Side-chain substitutions in a minibinder directed at a NifU N-terminal domain

Target sequence: MEEYSAKVMEHFFNPRNVGTMDDADGIGEVGNPRCGDIMRMYIKVKEDKITDIKFQTFGCGAAVATSSMVTEMVKGKDLDEALKITNKEVAEALDGLPPVKMHCSNLAEAGIKAAIDDYRKKNESKE

Starting binder sequence: SVRLLKMALLNMPRESERRLRRARLREDRRRARRVIADYVFEKAREEGISESDAEYVIDRYVEIQFQ

Predicted structure:
Amino acid sequence: MEEYSAKVMEHFFNPRNVGTMDDADGIGEVGNPRCGDIMRMYIKVKEDKITDIKFQTFGCGAAVATSSMVTEMVKGKDLDEALKITNKEVAEALDGLPPVKMHCSNLAEAGIKAAIDDYRKKNESKE
Amino acid sequence: SVRLLKMALLNMPRESERRLRRARLREDRRRARRVIADYVFEKAREEGISESDAEYVIDRYVEIQFQ
């Protein structure tokens, strides 16, 4: 049984930003087809900032905790700043993850990037 | 304790995680709760944790899975 930090436990059992968003400006869906882990990220964007964010994951508890942390880290940020946040930084903000669970943290990073890419693709074609 | 059950959920076996994922994708809350409950009660019995503490953890985790 892997040991988890107090922050992982807190974000796992009291996750921030869980849910869907009917009026999302960008939606990212990423996943690992082999193990079936799926991450959906929903963002609301105003003035090039993420003003609201929700996620759903069908993955492990580590994916819940990492998504809870990263969504808090990117809320209120410019899109370019949000894109710079890495899975390593998210794991460090949670005081580390067990090595066997580091793969699960990659979904949170990829999900944010996919949601921003979706928003930009839709908006830049409308200029 | 409740903490131990939360830790067990973070280490849920892959078979149980696959069943839970399938139930969630189908929006089948009853099946999802059954999957979670089967695992958490098993751990609670192994560790001598009360059924009321197990039910609390089960209900909370189901809520997290379905908002």

The target was a NIF system FeS cluster assembly protein containing a NifU N-terminal domain. The site comprised a helix bearing Met9, Phe12 and Phe13, the N-terminal segment around Tyr4, and neighbouring loops containing Cys35 and Phe58 to Cys60. All structures and binding outcomes were predictions from modelled interfaces, not measurements. Each variant of the 67-residue binder was made from, and compared with, the best design so far, termed the template.

The first variant combined Arg3→Lys and Leu10→Lys in binder helix 1. Neither original residue had assignable contacts, because the starting design could not be placed reliably on the target. Predicted affinity was lowered, and the pair was discarded. The variant also lacked a dependable placement, leaving the loss unexplained.

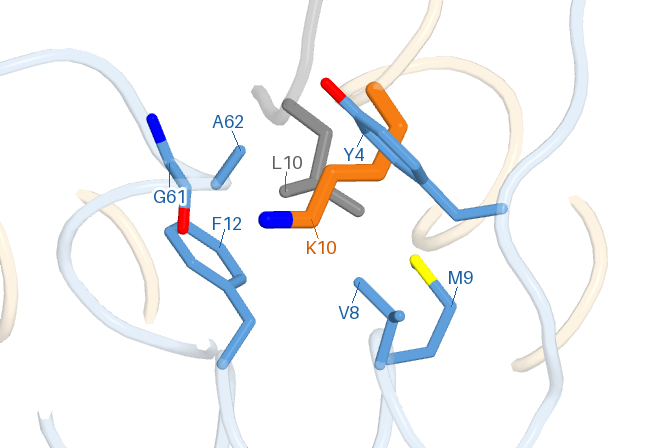
Binder Leu10→Lys, with the old side chain in gray, the new in orange, and target residues including Tyr4, Val8 and Phe12 in blue. The close-ups each come from a single predicted structure, whose polar contacts are dashed; the text goes by what most predictions agree on, which may be fewer bonds.

Met7→Gln altered another helix 1 residue whose contacts were undefined. Its effect on predicted binding was positive, and the variant became the template. The binder now adopted a defined position, with Gln7 lying against target Glu3, Tyr4 and Met9 and hydrogen bonding to the Tyr4 backbone. An amide can form such a bond far more readily than methionine, which may have helped to locate the helix.

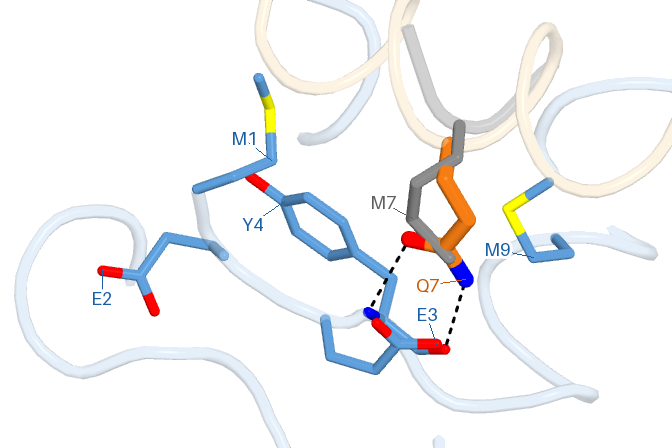
Met7→Gln beside target Glu3, Tyr4 and Met9.

In helix 4, Arg60→Gln replaced a residue that rested on target Phe13 and hydrogen bonded to its backbone and to Asn14. The change proved immaterial to computed binding and was not retained. Gln60 kept the Phe13 contact without the hydrogen bonds, suggesting that they contributed little.

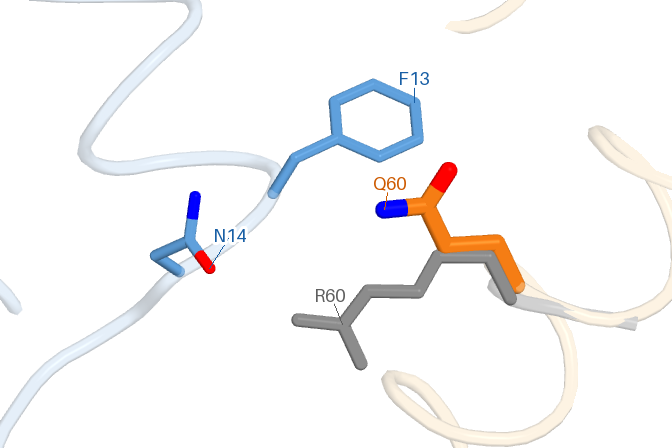
Arg60→Gln beside target Phe13 and Asn14.

Ile64→Gly removed a helix 4 side chain that lay against target Phe13 and Pro15. Taken alone, it appeared to disfavor modelled binding strongly, and Ile64 was kept. The binder could no longer be placed with confidence. Glycine offers no side chain for burial and tends to destabilize helices, and either property could have been responsible.

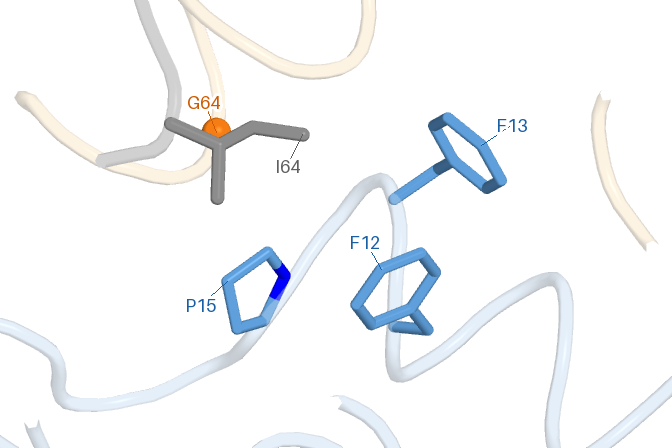
Ile64→Gly beside target Phe12, Phe13 and Pro15.

Leu10→Ile was paired with Arg24→Glu. Leu10 sat among target Tyr4, Val8, Met9, Phe12 and Gly61, its backbone hydrogen bonded to Tyr4, while Arg24, in helix 2, contacted target Phe58 and bonded to the Thr57 backbone. After these substitutions, predicted affinity was lower, and neither was kept. No reliable binding position remained. The β-branched isoleucine may have fitted poorly, or glutamate may have suited Phe58 badly, but the effects could not be separated.

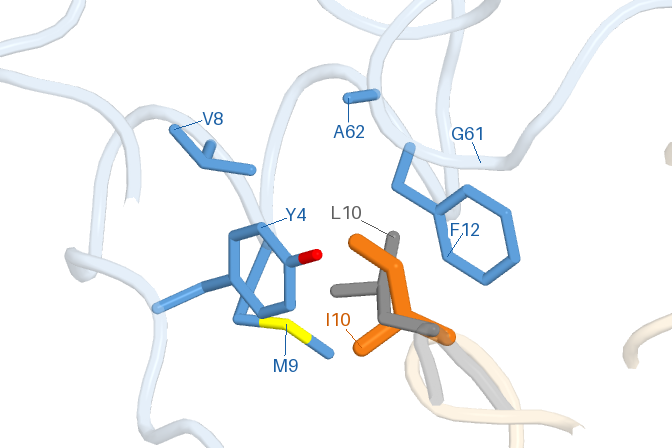
Leu10→Ile among target Tyr4, Val8, Met9, Phe12 and Gly61.

Arg24→Leu changed only the arginine that met target Thr57 and Phe58. Predicted binding far surpassed that of the template, and the substitution was carried forward. Leu24 retained the Phe58 contact without the hydrogen bond, and binder Tyr56 came to touch target Phe13. Meanwhile, Gln7 lost its contact with target Glu3 and its bond to Tyr4, and Leu10 parted from target Met9. A nonpolar partner for the Phe58 ring, which avoids the cost of partly burying a charge, probably outweighed these losses.

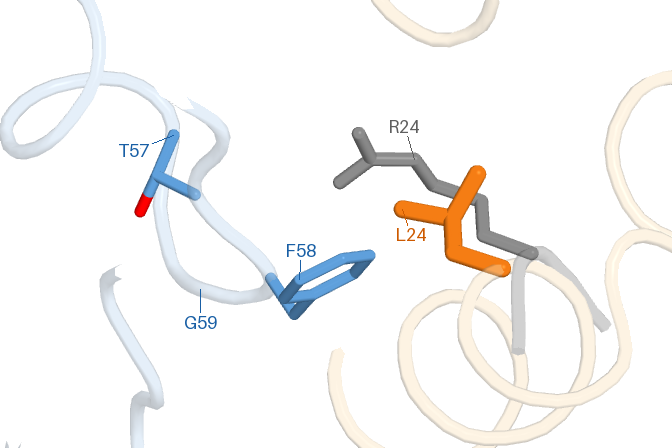
Arg24→Leu beside target Thr57, Phe58 and Gly59.

Lys6→Ile replaced a helix 1 residue lying across target Met9 and Phe13. Relative to the template, computed affinity was raised, and Ile6 was adopted. It reached target Phe12 as well as Met9 and Phe13, while binder Arg3 met target Met9 and Gln7 recovered its bond to Tyr4. Isoleucine presumably matched this hydrophobic face better than a flexible, charged lysine.

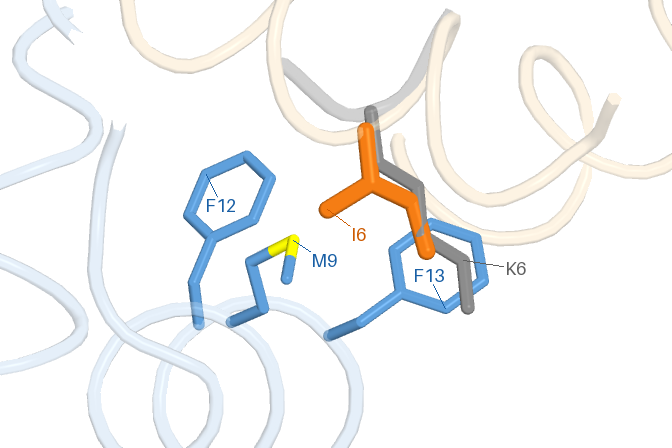
Lys6→Ile beside target Met9, Phe12 and Phe13.

Leu9→Arg and Leu24→Val together altered the leucines touching target Phe12 and Phe58, respectively. The effect on predicted binding was strongly negative, and both leucines stayed. Each new residue still met the same ring, although binder Glu17 lost contact with target Gly59. A charge beside Phe12, reduced coverage of Phe58, or both could have accounted for the decline.

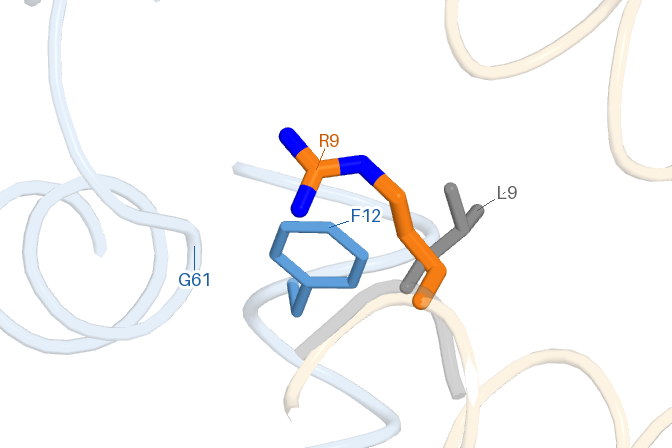
Leu9→Arg beside target Phe12 and Gly61.

Val57→Asn introduced an amide where helix 4 touched target Phe13. This was of little consequence for modelled binding, and the template was unchanged. Asn57 maintained the contact, so the position appeared to tolerate some polarity.

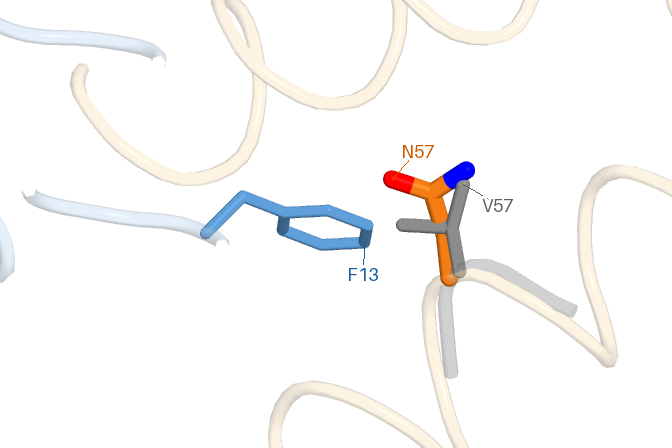
Val57→Asn beside target Phe13.

In helix 2, Glu17→Leu replaced a residue adjoining target Gly59. On its own, the substitution appeared to disfavor predicted binding, and it was dropped. Leu17 still touched Gly59, and binder Arg21 gained a hydrogen bond to the target Phe58 backbone, so the contacts did not explain the result.

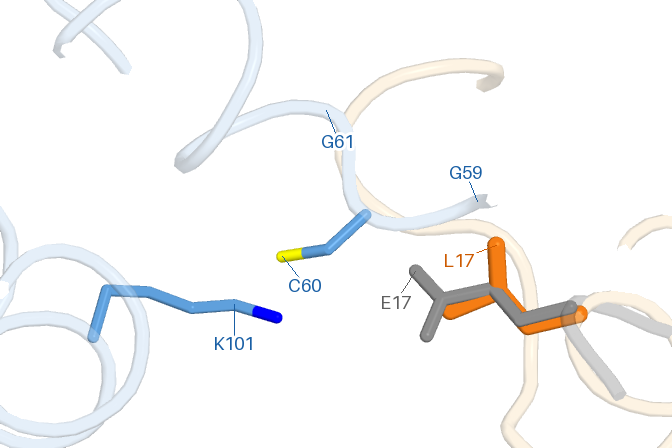
Glu17→Leu near target Gly59, Cys60 and Lys101.

Ala8→Leu in helix 1 was combined with Gln65→Arg in helix 4. Ala8 had only grazed target Met1, and Gln65 had made marginal contact with target Thr57, Gly59 and Val64. Afterwards, computed affinity was higher, and both substitutions entered the template. Leu8 settled against Met1, while Arg65 lay on Val64 and hydrogen bonded to the backbone of Thr57 and Gly59. Binder Glu17 shifted from target Gly59 to Cys60, and Leu10 lost its backbone bond to target Tyr4. Both longer side chains plausibly closed gaps, although their individual shares were unresolved.

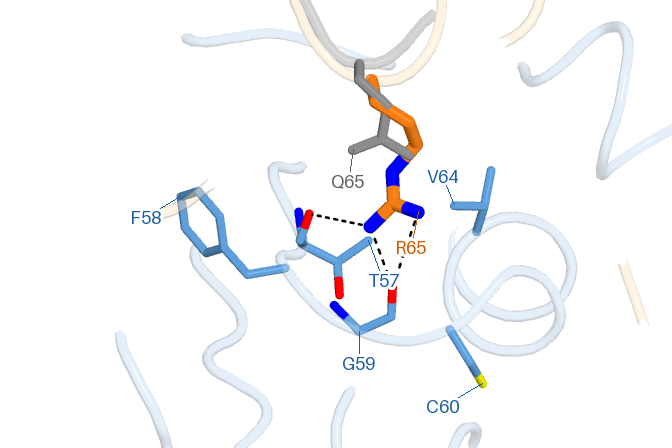
Gln65→Arg beside target Thr57, Gly59 and Val64.

Arg65→Phe exchanged the arginine engaging target Thr57, Gly59 and Val64 for an aromatic residue. Predicted binding trailed that of the template, which was retained. Phe65 merely brushed Thr57, and binder Glu17 left target Cys60, although Arg60 gained a bond to target Asn14. The likely cause was that a phenyl ring cannot replace arginine as a hydrogen-bond donor to backbone carbonyls.

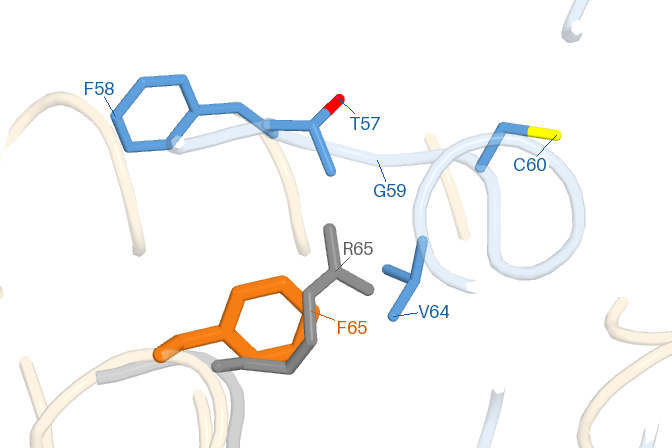
Arg65→Phe near target Thr57, Gly59, Cys60 and Val64.

Arg65→Ile put an aliphatic side chain in place of the same backbone-bonded arginine. Modelled affinity was lowered relative to the template, and Arg65 again remained. Ile65 made no persistent contact with the target, supporting the inference that this position benefited from reach and hydrogen bonding more than from hydrophobic bulk.

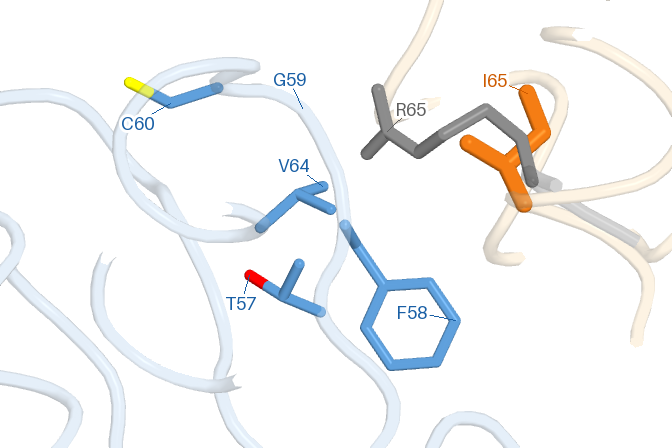
Arg65→Ile near target Thr57, Gly59 and Val64.

Tyr61→Trp enlarged a helix 4 ring that rested against target Phe12. The effect on computed binding was strongly negative, and Tyr61 was kept. Trp61 still met Phe12, but binder Arg65 lost its bond to target Thr57. A new salt bridge from binder Arg21 to target Asp37 and a bond from Arg60 to target Asn14 did not compensate. The bulkier indole may have displaced helix 4.

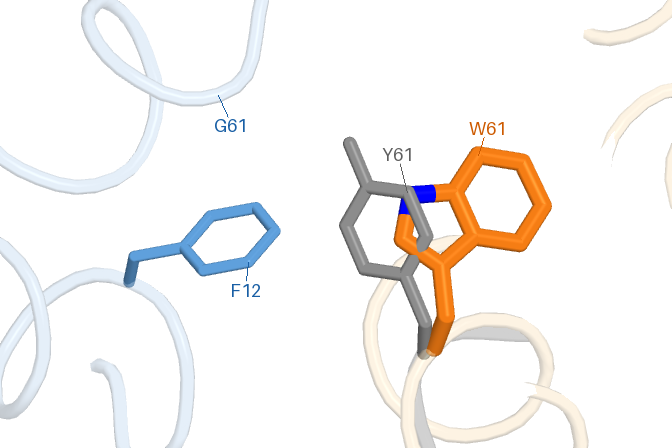
Tyr61→Trp beside target Phe12 and Gly61.

Glu17→Gln removed the charge from the residue now touching target Cys60. This amounted to neither a gain nor a loss in predicted binding, and Glu17 stayed. Gln17 preserved the contact and added a hydrogen bond to the target Gly59 backbone. Read alongside the leucine variant, this suggested that polarity or shape mattered more here than charge.

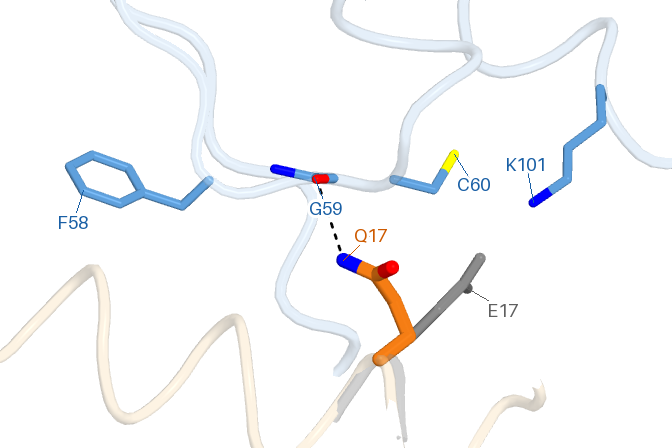
Glu17→Gln near target Gly59, Cys60 and Lys101.

Arg21→Ile replaced a helix 2 residue that hydrogen bonded to the backbone of target Cys35 and lay against Gly36 and Phe58. In isolation, it appeared neutral for modelled binding and was not adopted. Ile21 contacted target Phe58 and Gly59, so nonpolar packing may have offset the lost bond.

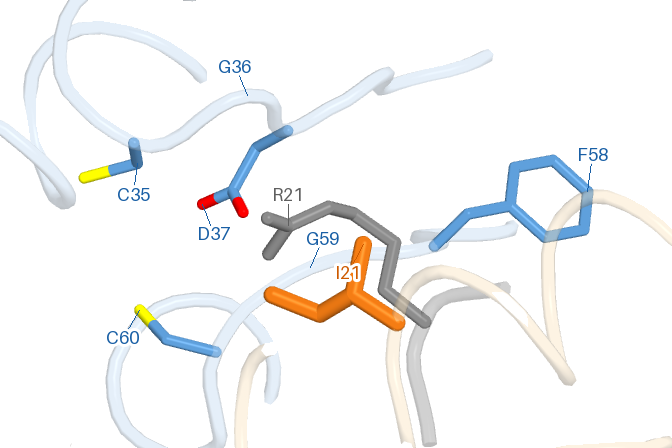
Arg21→Ile near target Cys35, Gly36, Phe58 and Gly59.

The best design overall carried Lys6→Ile, Met7→Gln, Ala8→Leu, Arg24→Leu and Gln65→Arg. Its interface was modelled with confidence, and its predicted binding was far better than that of the starting design.

Final binder sequence: SVRLLIQLLLNMPRESERRLRRALLREDRRRARRVIADYVFEKAREEGISESDAEYVIDRYVEIRFQ

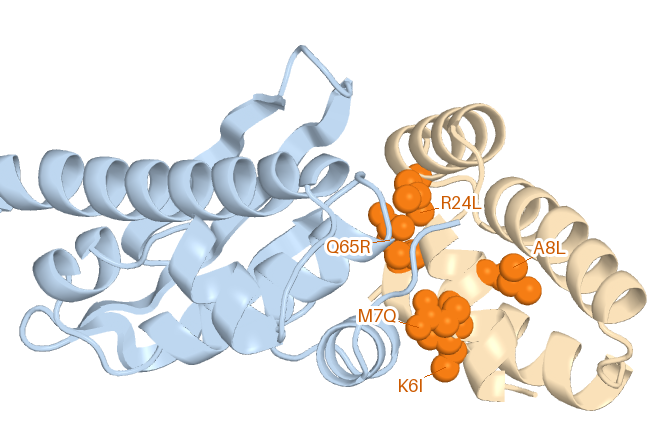
The final complex, with the target in pale blue, the binder in pale orange and the side chains that differ from the start as orange spheres.

Overall, the predictions favored well-fitted nonpolar side chains against the target's hydrophobic residues. The clearest cases were binder Ile6 on target Met9, Phe12 and Phe13, Leu24 on Phe58, and Ile64 on Phe13 and Pro15. Binder Tyr61, Leu9 and Leu10 also covered target Phe12, and Leu8 met Met1, although these leucines were examined only in paired substitutions. Polar residues were favored at certain points along the target backbone, with glutamine at binder position 7, arginine at 65, and glutamate or glutamine at 17. Positions 21, 57 and 60 tolerated the alternatives tried.

The predictions disfavored glycine at binder position 64, tryptophan at 61, the hydrophobic replacements tried at 17 and 65, and the original charged residues at 6 and 24. Paired variants also argued, less directly, against positive charge at 9 and 10. Hydrogen bonds alone were an unreliable guide, and the favored design combined close hydrophobic packing with polar side chains able to reach the target backbone at Tyr4, Thr57 and Gly59.